Engineer: The target is a DUF6176 family protein from Traorella massiliensis.

Target sequence: MKGDHMKCECSRFRVIEGKSALVDEWLSFLNHHIKETSLTLVDEKIYVEAIFRERNDEGEFLYWFTLEDEGGQKVEESTSWIDQKHLEYWYACIDEDYSSMTLESEVLLIHPDVNL

Starting nanobody: QVQLQESGGGLVQAGGSLRLSCAASAAISSIFRVGWYRQAPGKERAAAAAAYSSGTTYAADSVKGRFTISRDNAKNTVYLQMNSLKPEDTAVYYCAAKKSVYSGDYYWGQGTQVTVSS

This is the structural model for those sequences.
């Protein structure tokens, strides 16, 4: 239970060309509402969610790191206003034409004082 | 694992219409995004249209107003109605499903040929 069945993944998504400013707004929105956004993770059974941003020769990318249990509610099923607004940004910013990727952790270390 | 099977392709004259079908092995009501992609000879595969579980749809600028995508959750099928077809629409059309928002994996059908003659 404590980490025995947890899934740790990192997925990469390309930002639609020209949408960098809207991504700035999106990430700012999430950061300004950290407490409320963190509460949405309960039903999703996500223990840690971190978003990273990269720019390179191929474009701009967002990386979604998650540590979660199985059986959580999908974000697209949420009635939370935070999740709904989050998904509006997703539709506007994420390039679904670009081939995404998902990586699973090979090694996952959690500090023993972190209570999951 | 989602298995997808396209049908409805064929030869049609410019200005004509075709309706493509994509039958899914899993309930499409639980699939975040089902899209139609096309690949013309010598070109990269690109999305033509997509339907999201929310009811939101997407259509590329080159097909807006001509192509309409729809879901039939009862039949686990996604349709692409293609009207006012042009020779430039000639391509292999693929159905692809993305199960959830954060999934990096797509499940692809085998493709169906659409040929639009002038």
């Amino acid at each position: 239970m404590k980490g025995d069945h947890m899934k740790c993944e990192c997925s990469r998504f390309r930002v639609i060309e020209g949408k960098s400013a809207l991504v700035d707004e999106w990430l700012s929105f999430l950061n300004h509402h950290i407490k409320e956004t963190s509460l949405t993770l309960v039903d999703e059974k996500i223990y840690v969610e971190a978003i990273f941003r990269e720019r390179n020769d191929e474009g701009e990318f967002l990386y979604w790191f998650t540590l979660e249990d199985e059986g959580g509610q999908k974000v697209e099923e949420s009635t939370s206003w935070i999740d709904q607004k989050h998904l509006e940004y997703w539709y506007a910013c994420i390039d679904e034409d670009y081939s995404s990727m998902t990586l699973e952790s090979e090694v996952l270390l959690i500090h023993p004082d972190v209570n999951l | 694992q989602v298995q997808l099977q396209e049908s409805g392709g064929g030869l049609v004259q410019a200005g004509g219409s075709l309706r493509l079908s994509c039958a899914a092995s899993a309930a499409i009501s639980s699939i975040f995004r089902v899209g139609w992609y096309r690949q013309a000879p010598g070109k990269e595969r690109a999305a033509a249209a997509a339907a999201y579980s929310s009811g939101t749809t997407y259509a590329a600028d080159s097909v807006k107003g001509r192509f309409t995508i729809s879901r039939d959750n009862a039949k686990n099928t996604v349709y692409l109605q293609m009207n006012s077809l042009k020779p430039e629409d000639t391509a292999v059309y693929y159905c692809a499903a993305k199960k959830s928002v954060y999934s990096g994996d797509y499940y692809w059908g085998q493709g169906t040929q659409v040929t639009v003659s002038s």

Analyst: All structures and binding effects here are computed, not measured.

Engineer: Numbering each chain sequentially, what is the predicted binding effect of the nanobody edits Tyr58Phe + Tyr102Val or two?

Analyst: Steep decline. No reliable pose emerges. Tyr58 in CDR2 has no steady contact, but Tyr102 in CDR3 lies against the target's Trp64, Val75 and Trp90 and hydrogen-bonds to His86. Valine probably cannot fill that aromatic site. The starting design remains the reference.

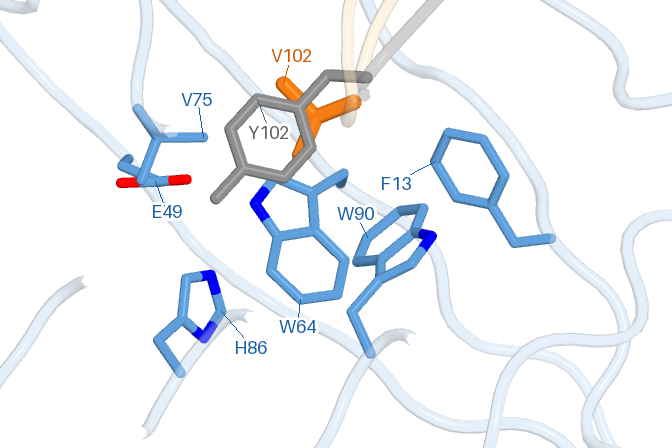
Tyr102Val near target Trp64, His86 and Trp90, with the old side chain gray, the new one orange and target residues blue. Dashes in these pictures mark polar contacts in a single prediction; a bond that most other predictions lack is treated as absent in the text.

Engineer: What does Thr56Leu + Ser103Asn do to predicted affinity?

Analyst: Raises it. In CDR2, leucine packs against the target's Tyr91, which threonine only grazed. In CDR3, asparagine reaches farther than serine and hydrogen-bonds to the target's Thr102. Either could account for the gain, and this mutant becomes the reference.

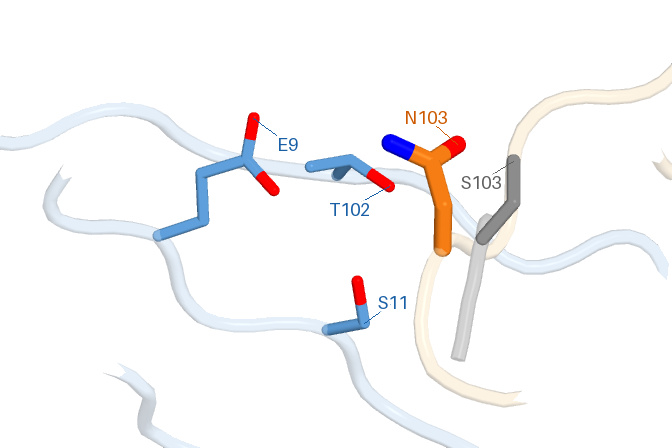
Ser103Asn with target Glu9, Ser11 and Thr102.

Engineer: True or false: Ser53Gly + Tyr102Ala weakens predicted binding.

Analyst: True, severely, and the model cannot place the binder confidently. Ser53 in CDR2 only brushes the target's Glu76. The likelier cause is alanine giving up Tyr102's ring packing and its hydrogen bonds to target Glu49 and His86. The reference stays.

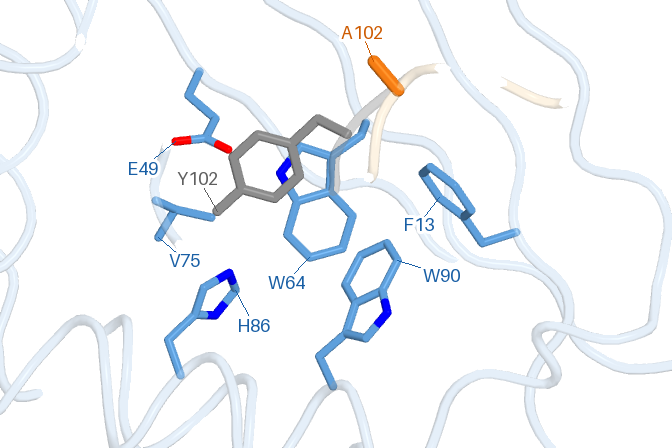
Tyr102Ala with target Glu49, Trp64, His86 and Trp90.

Engineer: Is Val101Ile + Gly104Ala bad news for binding?

Analyst: No, predicted binding rises, giving a new reference. Ala104 adds packing against the target's Phe13, Ser100 and Met101, plus a backbone hydrogen bond to Ser11. Ile101 keeps target Val75 and Trp90 but loses Glu76 and Leu87. That points toward alanine's methyl group, although these CDR3 edits are not separated.

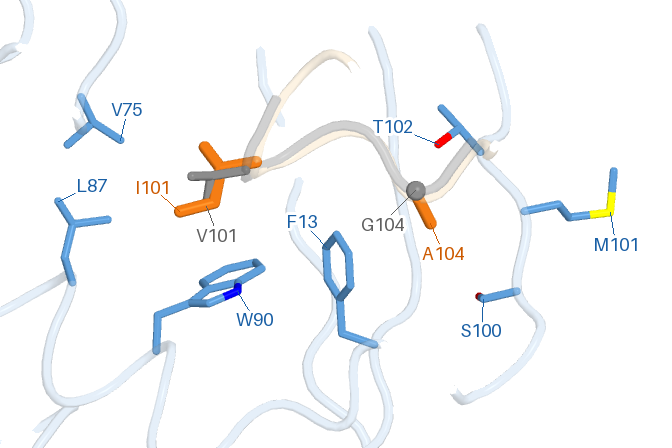
Val101Ile and Gly104Ala with target Phe13, Val75, Trp90 and Met101.

Engineer: After Phe32Val + Tyr102Leu, how well does the nanobody bind?

Analyst: Far less well, by prediction, with no dependable pose. Phe32 in CDR1 rests on the target's Glu76 and Tyr91, so two interface rings go at once. Leucine is hydrophobic but lacks tyrosine's flat face and hydroxyl, which may matter near target Trp90 and His86. Neither edit is kept.

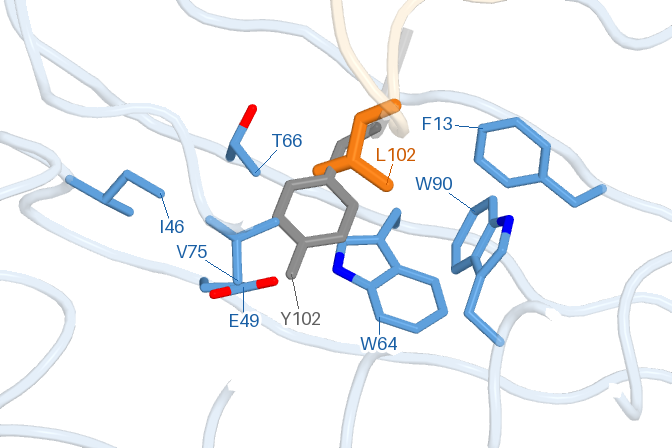
Tyr102Leu with target Glu49, Trp64, Thr66 and Trp90.

Engineer: Is Ser54Ala + Ser100Trp stronger or weaker than the reference?

Analyst: Stronger in the model, so it takes over. Ser100 in CDR3 hardly reaches the target's Lys74, whereas tryptophan spreads across Ile46, Thr66 and Glu68. That added coverage plausibly outweighs the hydrogen bond to target Tyr91 that Ala54 gives up in CDR2.

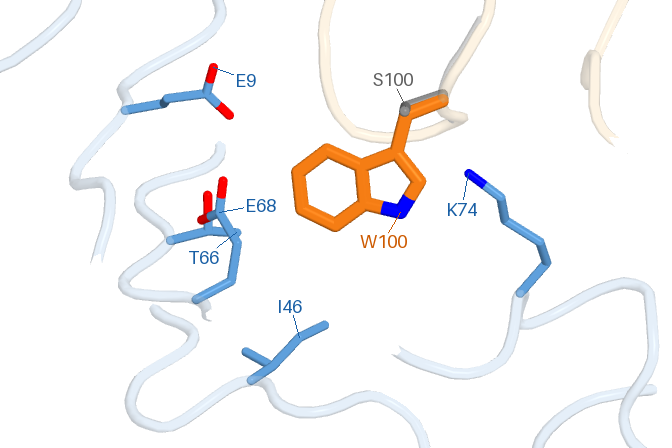
Ser100Trp with target Ile46, Thr66, Glu68 and Lys74.

Engineer: Sum up the predicted binding effect of Leu56Asn + Tyr102Asp.

Analyst: A sharp drop, without a credible pose. Asparagine replaces the leucine against the target's Tyr91. Aspartate would put a negative charge into a largely hydrophobic site beside target Glu49, probably a poor match. The reference holds.

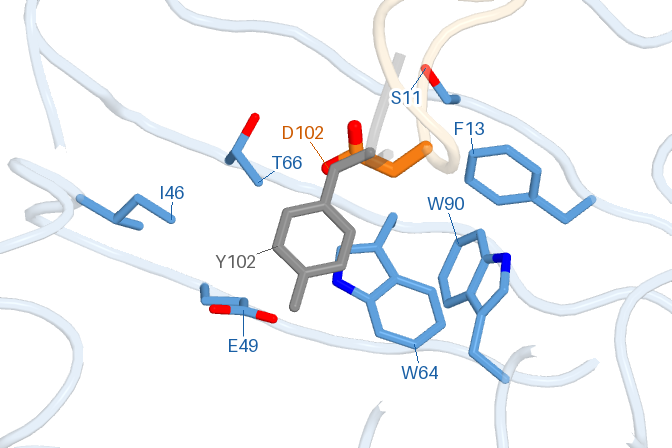
Tyr102Asp laid onto the reference pose, with target Glu49, Trp64 and Trp90.

Engineer: What do Tyr58Arg + Asp105Asn do to affinity?

Analyst: They lower it in the prediction, so both are dropped. Tyr58 only skims the target's Asp97, while arginine hydrogen-bonds to the backbone of Tyr91. CDR3 position 105 makes little contact either way. Elsewhere, binder Tyr37, Ser53 and Trp100 lose their contacts with Asp97, Glu76 and Ile46 respectively, which may outweigh the new bond.

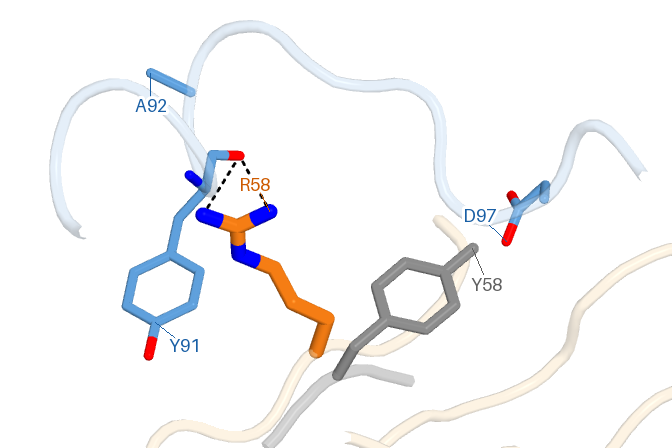
Tyr58Arg with target Tyr91, Ala92 and Asp97.

Engineer: True or false: Ile28Val + Tyr58Glu makes a weaker binder.

Analyst: False, it is predicted to be stronger and becomes the reference. Position 28 in CDR1 has no steady contact before or after, and Glu58 has none either, so direct contacts don't explain it. Any benefit may be indirect: binder Phe32 gains packing on target Trp90, and Asp105 bonds to the backbone of target Thr102.

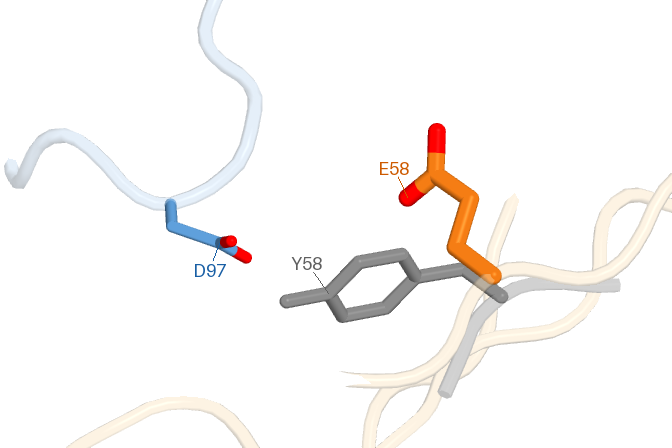
Tyr58Glu with target Asp97.

Engineer: Does Asn103Leu + Tyr106Phe spell trouble for binding?

Analyst: Yes, predicted binding suffers badly, and the reference stands. Leucine still touches the target's Thr102 but cannot make asparagine's hydrogen bonds to it and Glu9. Phenylalanine lacks the hydroxyl that links CDR3's Tyr106 to target Glu96. These spots seem to need polar partners.

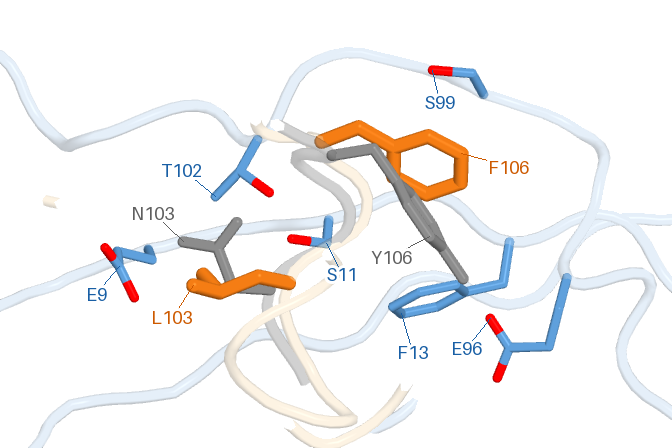
Asn103Leu and Tyr106Phe with target Glu9, Glu96 and Thr102.

Engineer: How well does it bind after Arg33His + Trp100Phe?

Analyst: Probably much less well, and no pose is trustworthy. Arg33 in CDR1 lies along the target's Glu96 and forms a salt bridge with Asp97, a job ill suited to short, mostly neutral histidine. Phenylalanine also offers less surface than tryptophan to target Ile46, Thr66 and Glu68. Either might be responsible, and neither carries forward.

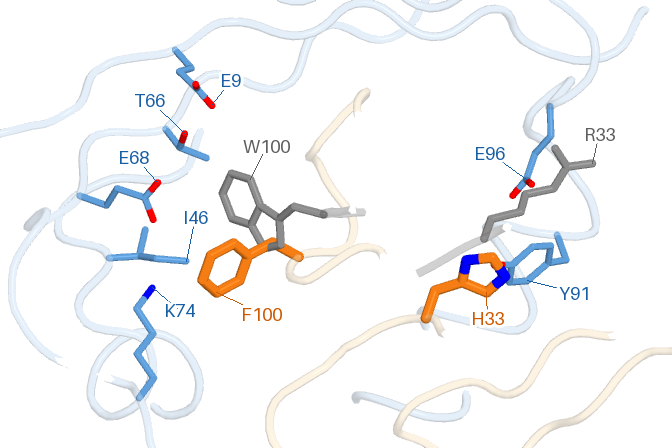
Arg33His and Trp100Phe with target Ile46, Thr66, Glu68 and Glu96.

Engineer: Stronger or weaker with Asn103Arg + Ala104Ser?

Analyst: Weaker, as modelled, so the reference is unchanged. Arginine forms salt bridges with the target's Glu9 and Glu104, and serine adds hydrogen bonds to Met101 and Thr102. But asparagine's bond to Thr102 goes, along with alanine's packing on Met101. New polar contacts must pay for displacing water, and these may not.

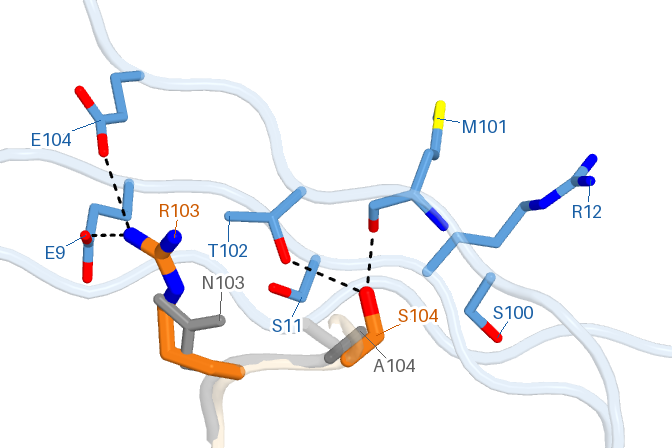
Asn103Arg and Ala104Ser with target Glu9, Met101, Thr102 and Glu104.

Engineer: Briefly, what is the predicted consequence of Phe32Tyr + Ile101Tyr?

Analyst: A large decline, and the mutant is set aside. Tyr32 gains hydrogen bonds to the target's Trp90 and Glu96, and Tyr101 gains one to His86. Meanwhile binder Ser53, Lys98 and Trp100 each lose a contact. The extra bulk may unsettle the fit, but the contacts don't clearly explain so large a loss.

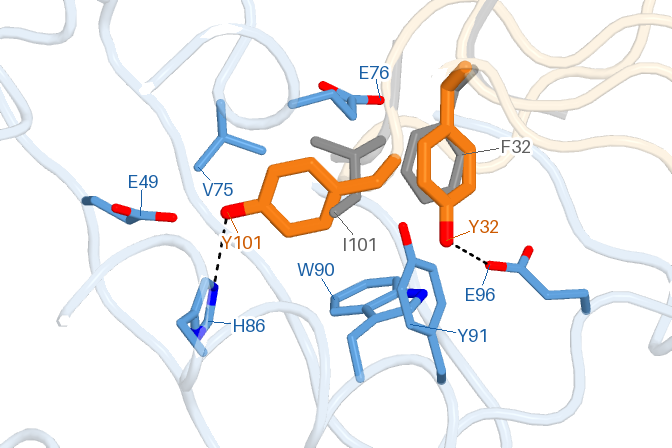
Phe32Tyr and Ile101Tyr with target His86, Trp90 and Glu96.

Engineer: How does Tyr102His + Tyr106Glu change affinity?

Analyst: It lowers predicted affinity greatly, and the binder docks differently. His102 leaves the site around the target's Trp64 and Trp90 for Glu76. Glu106 loses tyrosine's bond to target Glu96, a residue it would be expected to repel. The reference keeps both tyrosines.

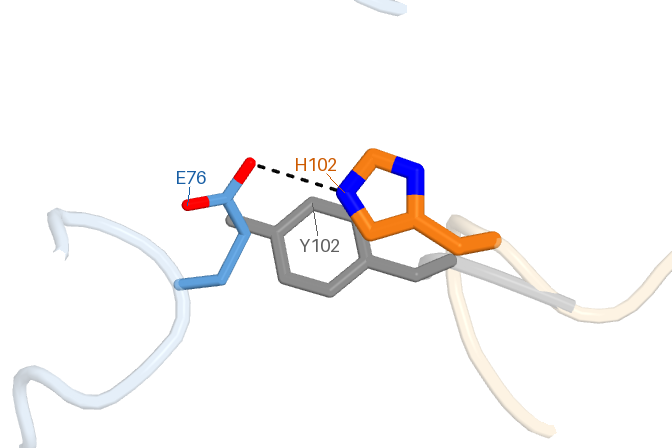
Tyr102His with target Glu76, the reference binder laid onto the mutant's pose.

Engineer: True or false: Lys98Arg + Asn103Gln weakens binding.

Analyst: True, by a wide predicted margin, so neither is adopted. Arg98 in CDR3 keeps the salt bridge to the target's Glu96 but loses lysine's packing there. Gln103 keeps the hydrogen bond to target Glu9 but loses the one to Thr102. Reach and shape seem to matter even when the chemistry is conserved.

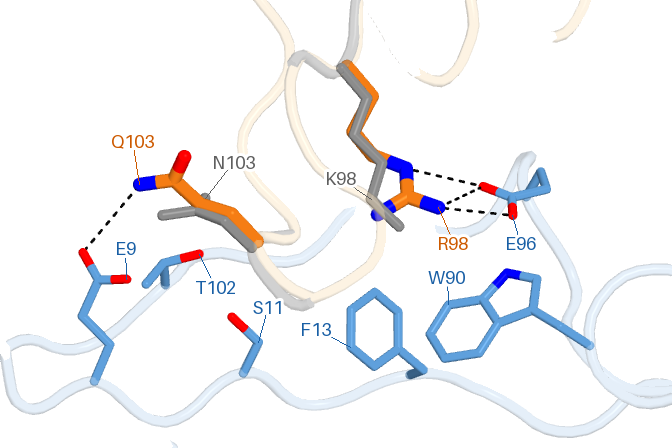
Lys98Arg and Asn103Gln with target Glu9, Glu96 and Thr102.

Engineer: Is Arg33Phe + Tyr102Asn bad news?

Analyst: Yes, predicted binding falls steeply and no convincing pose appears. Phenylalanine cannot form arginine's salt bridge with the target's Asp97. Asparagine can hydrogen-bond, but is probably too small to span the site between target Ile46, Trp64 and Trp90. The reference remains.

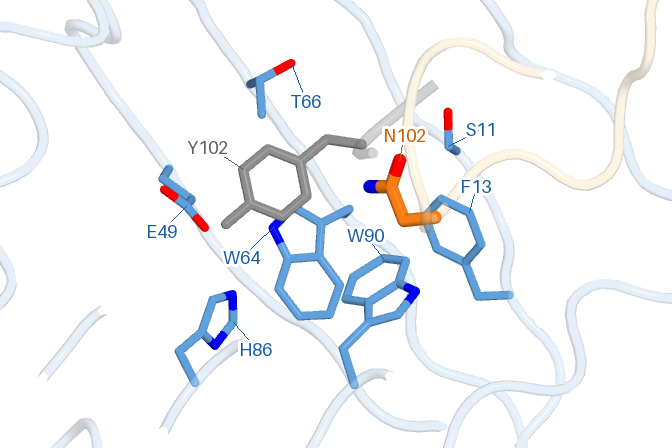
Tyr102Asn laid onto the reference pose, with target Trp64, His86 and Trp90.

Engineer: And how well does it bind after Ser30Arg + Tyr52Ser?

Analyst: Much less well, the model suggests, so both are discarded. In CDR1, arginine trades serine's faint touch on the target's Lys74 for a salt bridge to Glu77. In CDR2, Ser52 still contacts target Tyr91, but with far less surface than a ring. Losing that cover may cost more than the salt bridge returns.

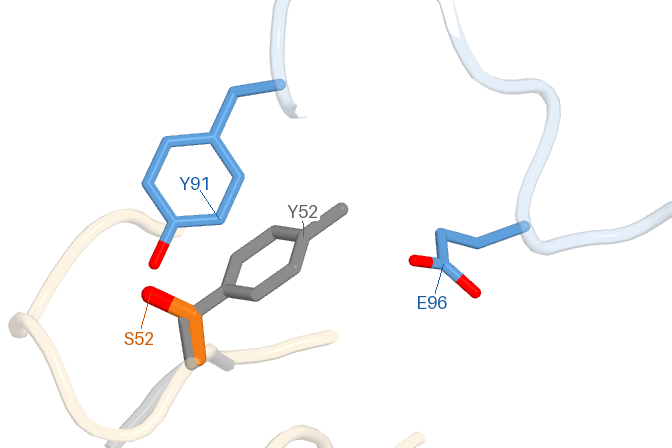
Tyr52Ser with target Tyr91 and Glu96.

Engineer: Which design comes out best?

Analyst: The one carrying Ile28Val + Ser54Ala + Thr56Leu + Tyr58Glu + Ser100Trp + Val101Ile + Ser103Asn + Gly104Ala. It is predicted to bind far better than the starting nanobody, with a confidently modelled interface.

Final sequence: QVQLQESGGGLVQAGGSLRLSCAASAAVSSIFRVGWYRQAPGKERAAAAAAYSAGLTEAADSVKGRFTISRDNAKNTVYLQMNSLKPEDTAVYYCAAKKWIYNADYYWGQGTQVTVSS

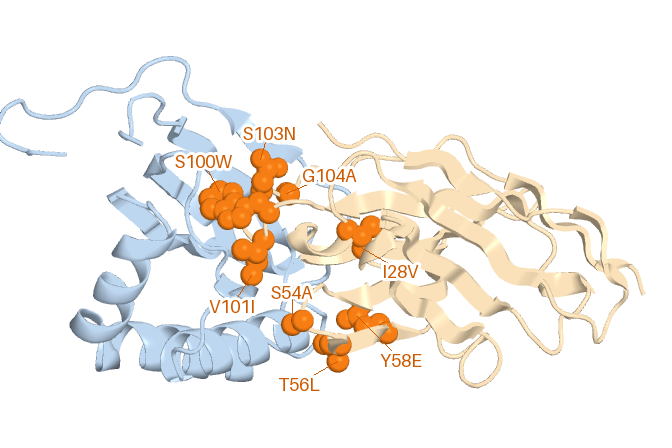
The final complex, target pale blue and binder pale orange, with side chains that differ from the start as orange spheres.

Engineer: What does this target want from a binder?

Analyst: The edits come in pairs, so individual roles are inferred, but the predictions favor a CDR3 anchored by Tyr102, its ring against target Trp64 and Trp90 and its hydroxyl near His86. Every mutant replacing it does far worse. Around it, the binder does best with broad tryptophan at 100, aliphatic isoleucine at 101, asparagine at 103 bonding to target Glu9 and Thr102, and small, nonpolar alanine at 104.

Beyond that loop, the predictions favor binder Phe32, Tyr52 and Leu56 covering the target's Tyr91. The acidic Glu96 and Asp97 suit the positive charges of binder Arg33 and Lys98 and the hydroxyls of Tyr106 and framework Tyr37. Binder Ser53's bond to Glu76 also looks worth preserving, since several weaker mutants lose it.

They argue against shrinking the interface aromatics, removing polar partners from the target's acids, or adding hydrogen bonds and salt bridges at the expense of existing packing.